# Side-chain substitutions in a nanobody against a Listeria DUF4176 protein

A binder for this site on the Listeria DUF4176 domain-containing protein has to meet two kinds of chemistry at once. A polar loop presents amides, a lysine and backbone hydrogen-bonding groups, while the neighboring surface mixes aliphatic and aromatic side chains with glutamates. All structures and binding effects described here are inferred by computation, not observed in experiments.

Target sequence: MNEQLNSTRINKTYLPLGSVVLLKNGQKELMIYGRKQRDTNTNEIYDYSGCLHPEGYIGKEYIIVFNHESIEKVIFEGYKNDNDKKWIEIMNKNLGNN

Starting nanobody: EVQLVESGGGLVQPGRSLTLSCAASGFPVLLVYMGWYRQAPGKQRELVAAIEFPKTDYADSVKGRFTISRDNAKNSIYLQMNSLRPEDTALYYCARVLEGYGEYTADVWGQGTQVTVSS

The two are predicted to dock like this:
Amino acid sequence: MNEQLNSTRINKTYLPLGSVVLLKNGQKELMIYGRKQRDTNTNEIYDYSGCLHPEGYIGKEYIIVFNHESIEKVIFEGYKNDNDKKWIEIMNKNLGNN
Amino acid sequence: EVQLVESGGGLVQPGRSLTLSCAASGFPVLLVYMGWYRQAPGKQRELVAAIEFPKTDYADSVKGRFTISRDNAKNSIYLQMNSLRPEDTALYYCARVLEGYGEYTADVWGQGTQVTVSS
């Protein structure tokens, strides 16, 4: 039954890579460069990893992981195509509900 | 829930050093303006040091003696205070500062940690 997941499946909407966001209680913009990211220290999975905009990746200590619910505003929505949609389906398929 | 918790104050002799710590919860310190303020008895609260990546700033009275820093992994800021003087005696506060309408307003304060510099 690979084509249809059962009713316990979690379906998340993910912003595209390259999206620029502002978090609740934050004043600096973040660019999303990763999705469904595991924090190796806590072993928790977060919806996104971001780097500072416009600085970009300048070291792992400047990376912020966060969930979609922490986003206050989407400044720029990144590039979407059919490959991105397919990847979102894969991410949702593996949210621990198979 | 947003909270700031200071620690590290105490009684020290002139010329000695202290490090103050401020642990933040509920928001990432990297993404906001953070400051250390102090209030001596009978004086107004004054900004001592501030950090808003990539910039730091200091009051003239502490420049060269105090250093503000941030540890993103611990979501904390620090104030390294060297060459302490009796006039540095004060209650030291950590604060988060938010922008609004071209003005910075501290909206979260810790309870403060006392620094006393005396012989």

Numbering runs sequentially along each chain and follows no antibody scheme. Each trial modifies the parent sequence, meaning the best design up to that point, and is compared with it. Substitutions are carried forward only where stated.

## Trial 1: P28F

P28F replaces a CDR1 proline that only grazes target Ile64. By the model, the variant is more likely to bind, and it becomes the parent sequence. Binder Phe28 rests against target Leu23 and Ile64, which suggests that the larger ring covers nonpolar strand surface that proline leaves exposed.

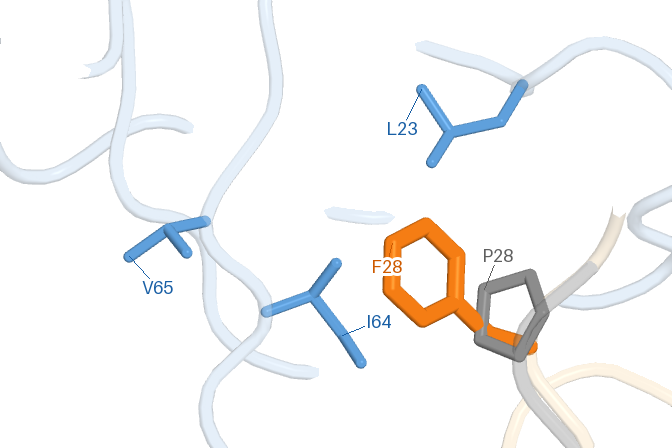
P28F beside target Leu23, Ile64 and Val65, with the old side chain gray, the new one orange and target residues blue. Only one of the repeated predictions is pictured each time, with dashes for its possible hydrogen bonds; a bond that most other predictions lack is treated as absent in the text.

## Trial 2: V97L and L98N

Both substitutions lie in CDR3, where Val97 makes a backbone hydrogen bond to target Gln27 and Leu98 brushes the same residue. Together they make binding more likely in the model, and both are carried forward. Binder Leu97 preserves the backbone bond, and Asn98 adds a hydrogen bond to Gln27. An amide plausibly suits this polar partner, but the gain cannot be assigned to either substitution alone.

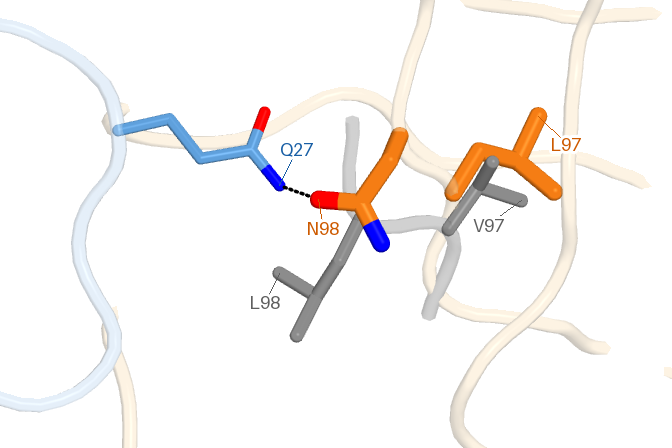
V97L and L98N with target Gln27.

## Trial 3: V32N

V32N puts an amide in place of a CDR1 valine that lies against target Gly26 and Gln27. The model finds this design less likely to bind. Binder Asn32 hydrogen-bonds to target Gln27 and the Asn25 backbone, but binder Tyr33 and Asn98 lose their bonds to Gln27, and nearby packing shifts. The new bonds may simply displace existing ones while adding the cost of stripping water from an amide.

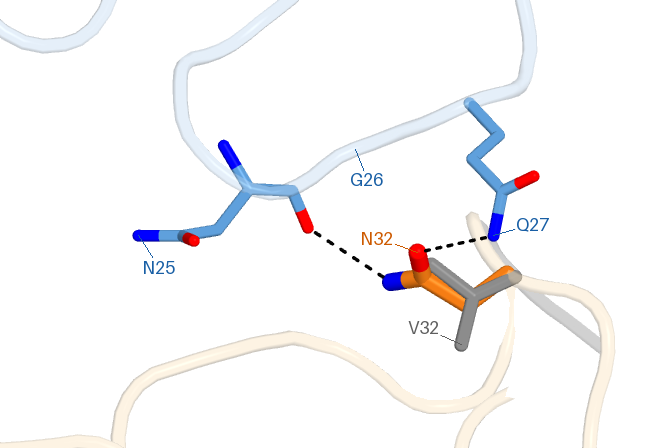
V32N with target Asn25, Gly26 and Gln27.

## Trial 4: L31Y and L97G

Leu31 in CDR1 packs against target Leu23, Lys28 and Leu30, and its backbone pairs with that of target Gln27 and Lys28. Leu97 in CDR3 makes a backbone bond to Gln27. With L31Y and L97G, predicted binding is far less likely. No reliable pose emerges, so contacts cannot explain the result. Tyrosine may be too bulky, glycine may loosen CDR3, or both may contribute.

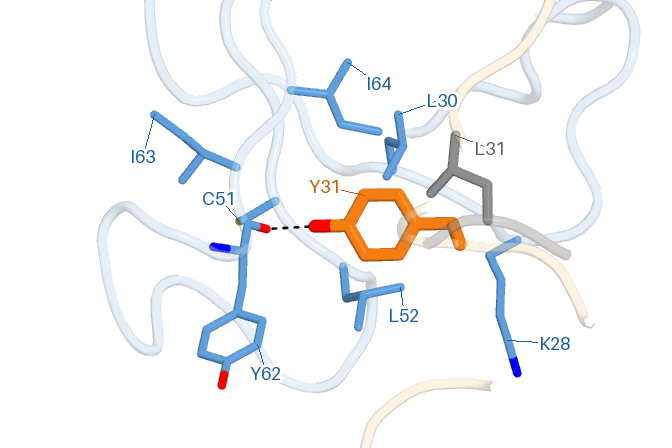
L31Y among target residues including Lys28, Leu30, Leu52, Tyr62 and Ile64.

## Trial 5: F28P

F28P restores the original CDR1 proline, removing the ring that contacts target Leu23 and Ile64. The reverted design is far less likely to bind, by the model. Binder Pro28 reaches Ile64 but not Leu23, and binder Tyr33 loses its backbone bond to target Gln27. As in the first trial, phenylalanine is preferred, perhaps for its larger surface and less constrained backbone.

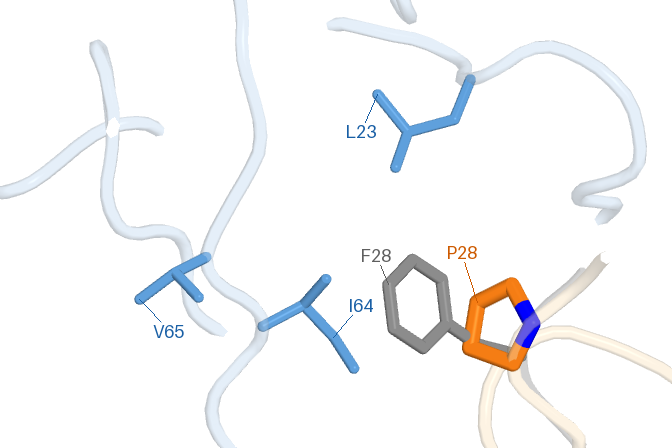
F28P with target Leu23, Ile64 and Val65.

## Trial 6: F27S and Y33R

This trial replaces two CDR1 aromatics: Phe27, which leans on target Asn25, and Tyr33, which has a backbone bond to target Gln27. The model rates the pair far less likely to bind. Binder Ser27 scarcely reaches Asn25, and Arg33 finds no stable contact. The salt bridge from binder Glu52 to target Lys28 also disappears, as does the bond from binder Asn98 to Gln27. Lost aromatic support or a positive charge near Lys28 could be responsible, and the trial does not separate them.

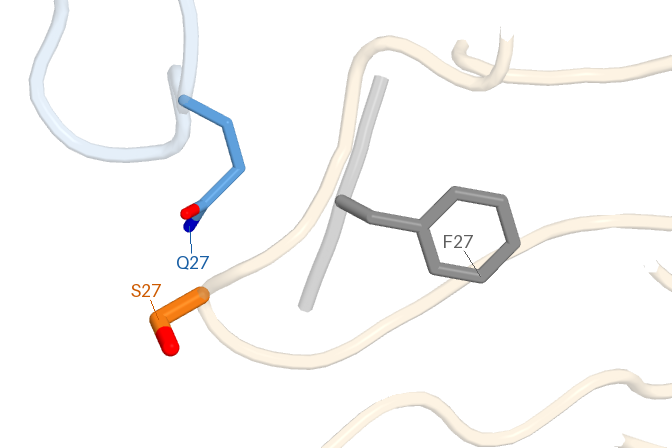
F27S near target Gln27, with the old binder superimposed on the new pose.

## Trial 7: L31D

L31D introduces a carboxylate where the CDR1 leucine meets target Leu23, Lys28 and Leu30. Binding becomes far less likely, according to the model. Binder Asp31 retains the backbone pairing and adds a bond to the Lys28 backbone, but it lies against target Gly26 and Ile64 and leaves both target leucines. The extra bond probably cannot repay the cost of placing a charge in nonpolar surroundings.

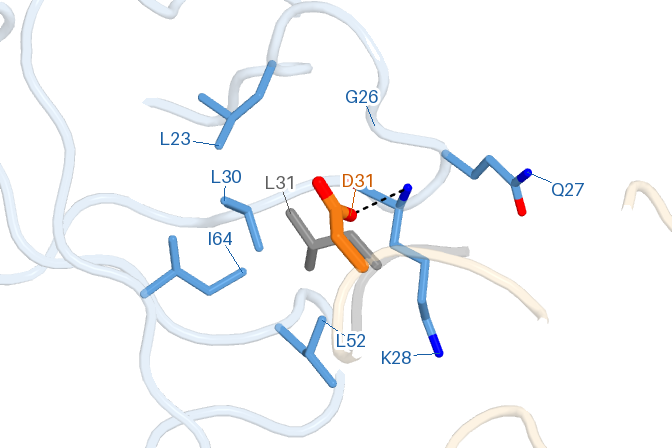
L31D among target residues including Leu23, Gly26, Lys28, Leu30 and Ile64.

## Trial 8: Y33D

Y33D changes only the CDR1 tyrosine, which has a backbone bond to target Gln27. The resulting design is less likely to bind in the model. Binder Asp33 makes only glancing contact with target Gln27 and Lys28, and binder Glu52 loses its salt bridge. Because that bridge also vanishes in the design carrying Arg33, the tyrosine ring may help position its neighbors in a way that neither charged residue does.

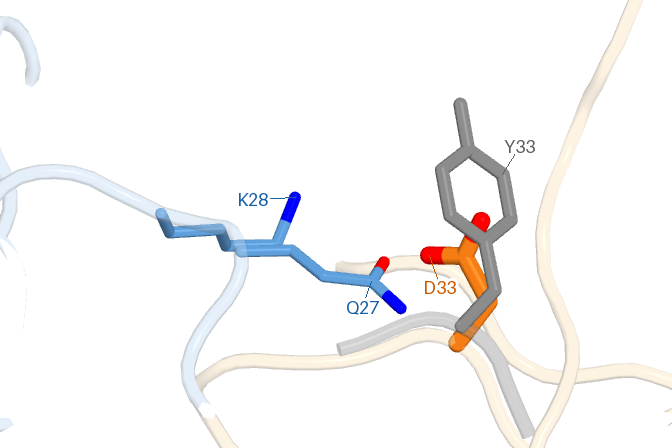
Y33D with target Gln27 and Lys28.

## Trial 9: E52W

E52W exchanges the CDR2 glutamate, salt-bridged to target Lys28, for tryptophan. By the model, this variant is more likely to bind, and it becomes the parent sequence. Binder Trp52 lies against target Gln27 and Lys28, and binder Leu31 gains contact with target Ile64. The broad indole probably covers the methylene groups of the two loop residues, which may be worth more than an exposed ion pair. The gain comes even though binder Phe28 leaves target Leu23 and binder Tyr33 and Asn98 lose their bonds to Gln27.

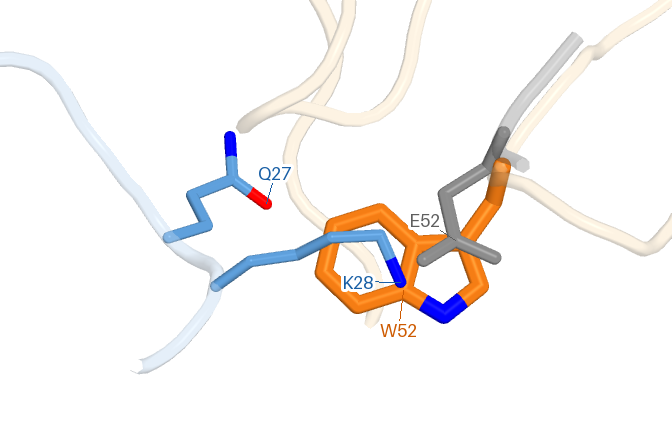
E52W with target Gln27 and Lys28.

## Trial 10: W52E and N98G

W52E removes the indole from target Gln27 and Lys28, while N98G removes a CDR3 side chain that now only skims Gln27. The combination is predicted to be less likely to bind. Binder Glu52 recovers its salt bridge, Gly98 stays marginal, and most of the contact shifts of the preceding trial reverse. That trial points to the loss of tryptophan as the likely cause, although glycine may contribute.

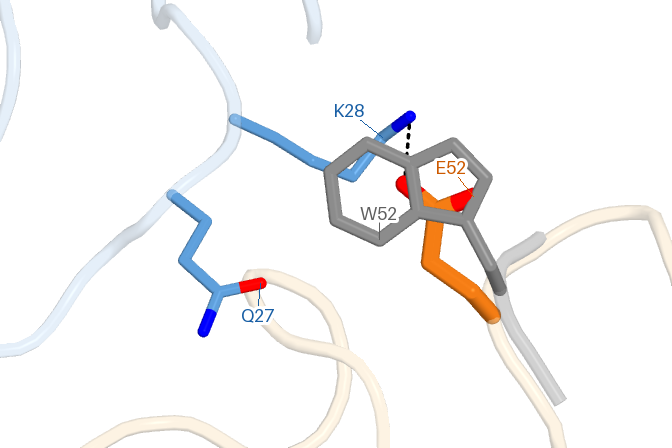
W52E with target Gln27 and Lys28.

## Trial 11: L31N

L31N places a neutral amide where the CDR1 leucine contacts target Leu23, Lys28, Leu30 and Ile64. The model judges the variant far less likely to bind. Binder Asn31 keeps the backbone pairing and touches Lys28 and Ile64, but it loses both target leucines, as aspartate does. Charge alone therefore seems not to explain the aspartate result, and the position appears to need nonpolar packing.

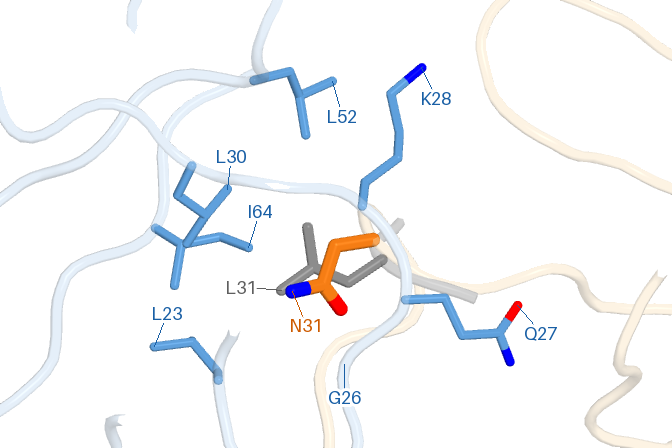
L31N among target residues including Leu23, Gln27, Lys28, Leu30 and Ile64.

## Trial 12: L31E

L31E substitutes glutamate, one methylene longer than aspartate, for the same leucine amid target Leu23, Lys28, Leu30 and Ile64. This design is also far less likely to bind, by the model. Its placement on the target is too uncertain for contacts to be read. The extra reach presumably does nothing to ease the burial of a carboxylate.

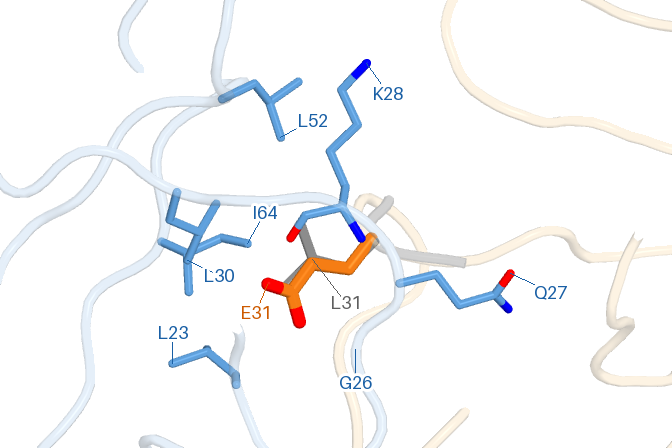
L31E among target residues including Leu23, Lys28, Leu30 and Ile64.

## Trial 13: N98K

N98K adds a positive charge at a CDR3 position in slight contact with target Gln27. In the model, the variant is about as likely to bind as the parent sequence, which is retained. Binder Lys98 is equally peripheral, and binder Phe28 regains target Leu23 without evident benefit. With Trp52 present, the binder seems to depend little on the side chain at position 98.

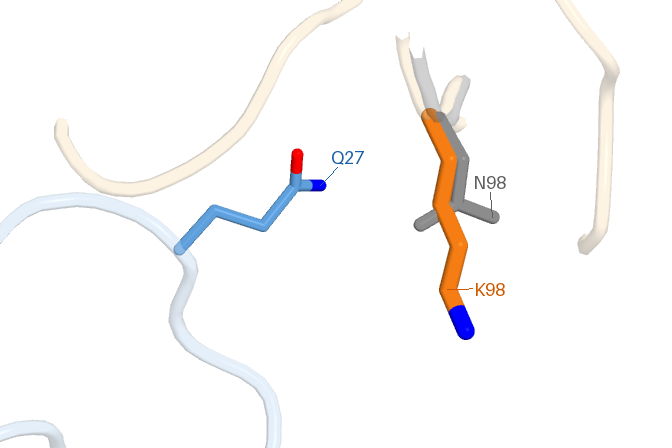
N98K with target Gln27.

## Trial 14: L30S

L30S shortens the binder's Leu30, a CDR1 residue that sits against target Leu52 and Tyr62. Modelled binding is far less likely. The complex has no dependable pose, so the cause cannot be traced to particular contacts. A small hydroxyl side chain would be expected to cover this hydrophobic surface poorly.

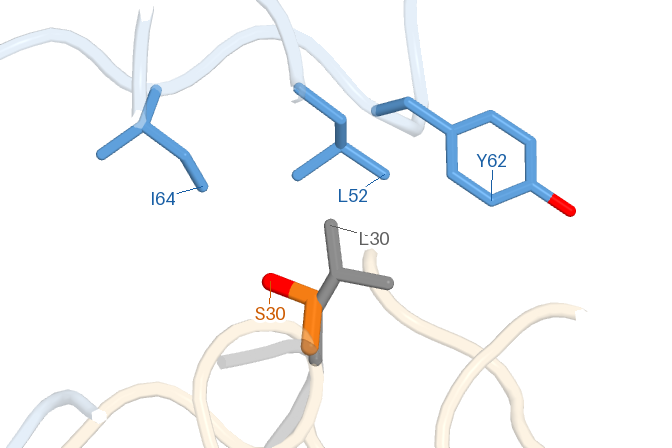
L30S with target Leu52, Tyr62 and Ile64.

## Trial 15: F53L

Phe53 in CDR2 spans target Leu52, Ile58 and Tyr62 and makes a backbone hydrogen bond to target Lys28. F53L leaves the nanobody far less likely to bind, by the model. Binder Leu53 packs only against Lys28, and the hydrogen bond is gone. Hydrophobicity alone appears insufficient here, probably because the shorter, branched side chain cannot stand in for a flat ring.

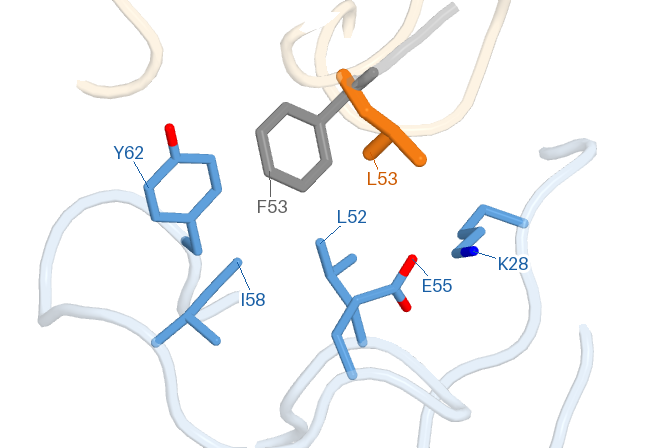
F53L with target Lys28, Leu52, Glu55, Ile58 and Tyr62.

## Trial 16: F27Y and F53S

F27Y adds a hydroxyl to a CDR1 ring that now just brushes target Asn25, and F53S removes the CDR2 ring from target Leu52, Ile58 and Tyr62. The model finds this design far less likely to bind. Binder Tyr27 remains marginal, while Ser53 keeps only Tyr62 and loses the backbone bond to target Lys28. Binder Pro54 picks up target Glu55 and Ile58. The contacts implicate F53S, in line with the leucine variant, but an effect of F27Y is not excluded.

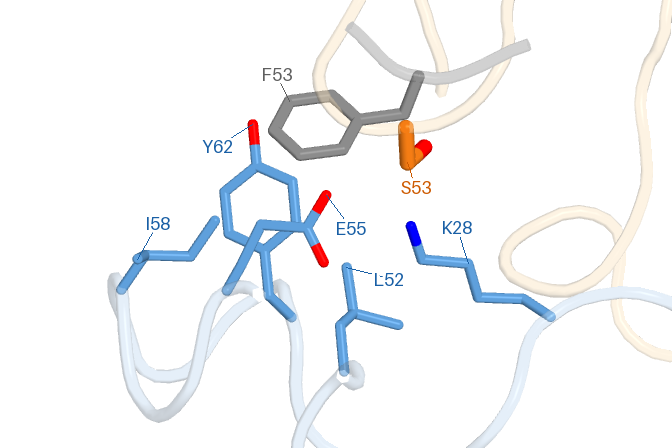
F53S with target Lys28, Leu52, Glu55, Ile58 and Tyr62.

## Trial 17: W52Q and R96N

W52Q replaces the indole lying on target Gln27 and Lys28, and R96N replaces a CDR3 arginine that hardly reaches target Asn25. By the model, binding is less likely. Binder Gln52 only grazes Gln27, and Asn96 has no persistent contact. New CDR1 contacts with target Leu23 and Asn25 do not make up the difference. The result fits a preference for a broad ring at binder position 52, though R96N is not tested alone.

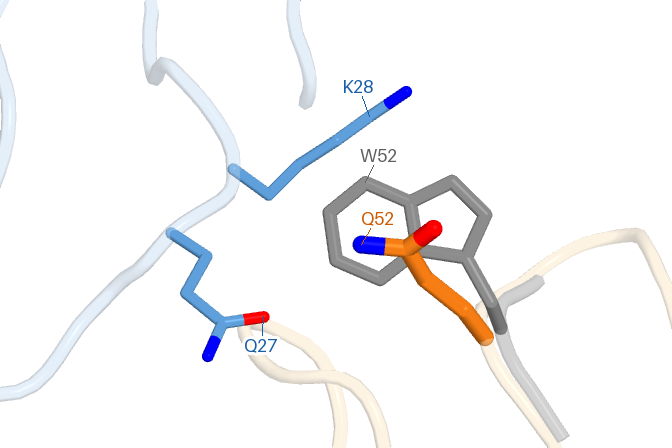
W52Q with target Gln27 and Lys28.

## Trial 18: F53M

F53M puts a flexible thioether in place of the CDR2 ring that covers target Leu52, Ile58 and Tyr62. The variant is less likely to bind in the model, although the loss is smaller than with leucine. Binder Met53 holds on to Leu52 but gives up the other two residues and the backbone bond to target Lys28. Its unbranched chain may reach part of the surface that leucine misses, without matching the ring's breadth.

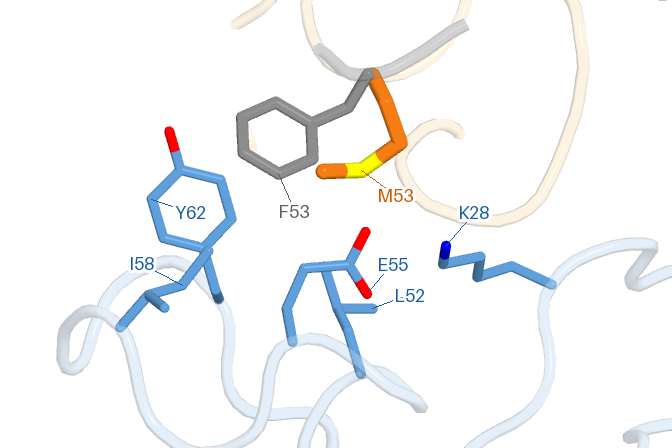
F53M with target Lys28, Leu52, Glu55, Ile58 and Tyr62.

## The design carrying P28F, E52W, V97L and L98N

The best design overall is the parent sequence established in trial 9. By the model, it is far more likely to bind than the starting nanobody, and its interface is predicted with confidence.

Final nanobody: EVQLVESGGGLVQPGRSLTLSCAASGFFVLLVYMGWYRQAPGKQRELVAAIWFPKTDYADSVKGRFTISRDNAKNSIYLQMNSLRPEDTALYYCARLNEGYGEYTADVWGQGTQVTVSS

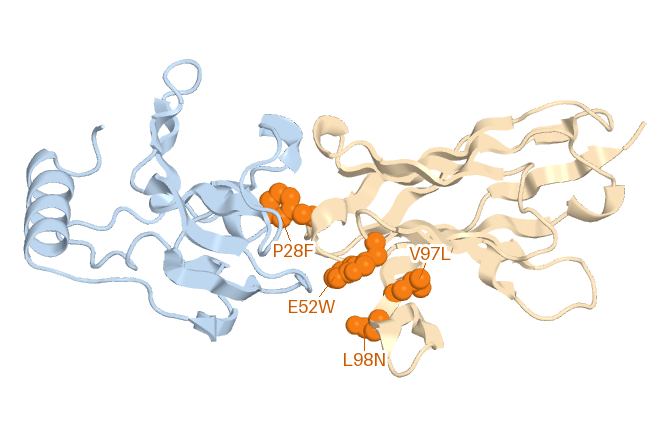
The whole final complex, with the target pale blue, the binder pale orange and side chains that differ from the start shown as orange spheres.

## What this target wants from a binder

The predictions favor a nonpolar core built from CDR1 and CDR2. At binder position 31 they favor leucine, which packs among target Leu23, Leu30 and Ile64 while pairing its backbone with target Gln27 and Lys28. They also favor leucine at binder position 30, against target Leu52 and Tyr62, and phenylalanine at position 53, across those two residues and target Ile58. Broad rings are preferred at binder positions 28 and 52, with phenylalanine on target Ile64 and tryptophan over Gln27 and Lys28.

Around this core, the model prefers binder Val32 and Tyr33 to the polar replacements tried. Binder Leu97 makes a backbone bond to target Gln27, framework Asn72 bonds to the backbone of target Glu61, and binder position 98 accepts either asparagine or lysine.

The predictions disfavor polar or charged side chains in place of the two CDR1 leucines, and the loss of the ring at binder position 28, 52 or 53. In these trials, a hydrogen bond or salt bridge gained at the expense of packing does not improve predicted binding.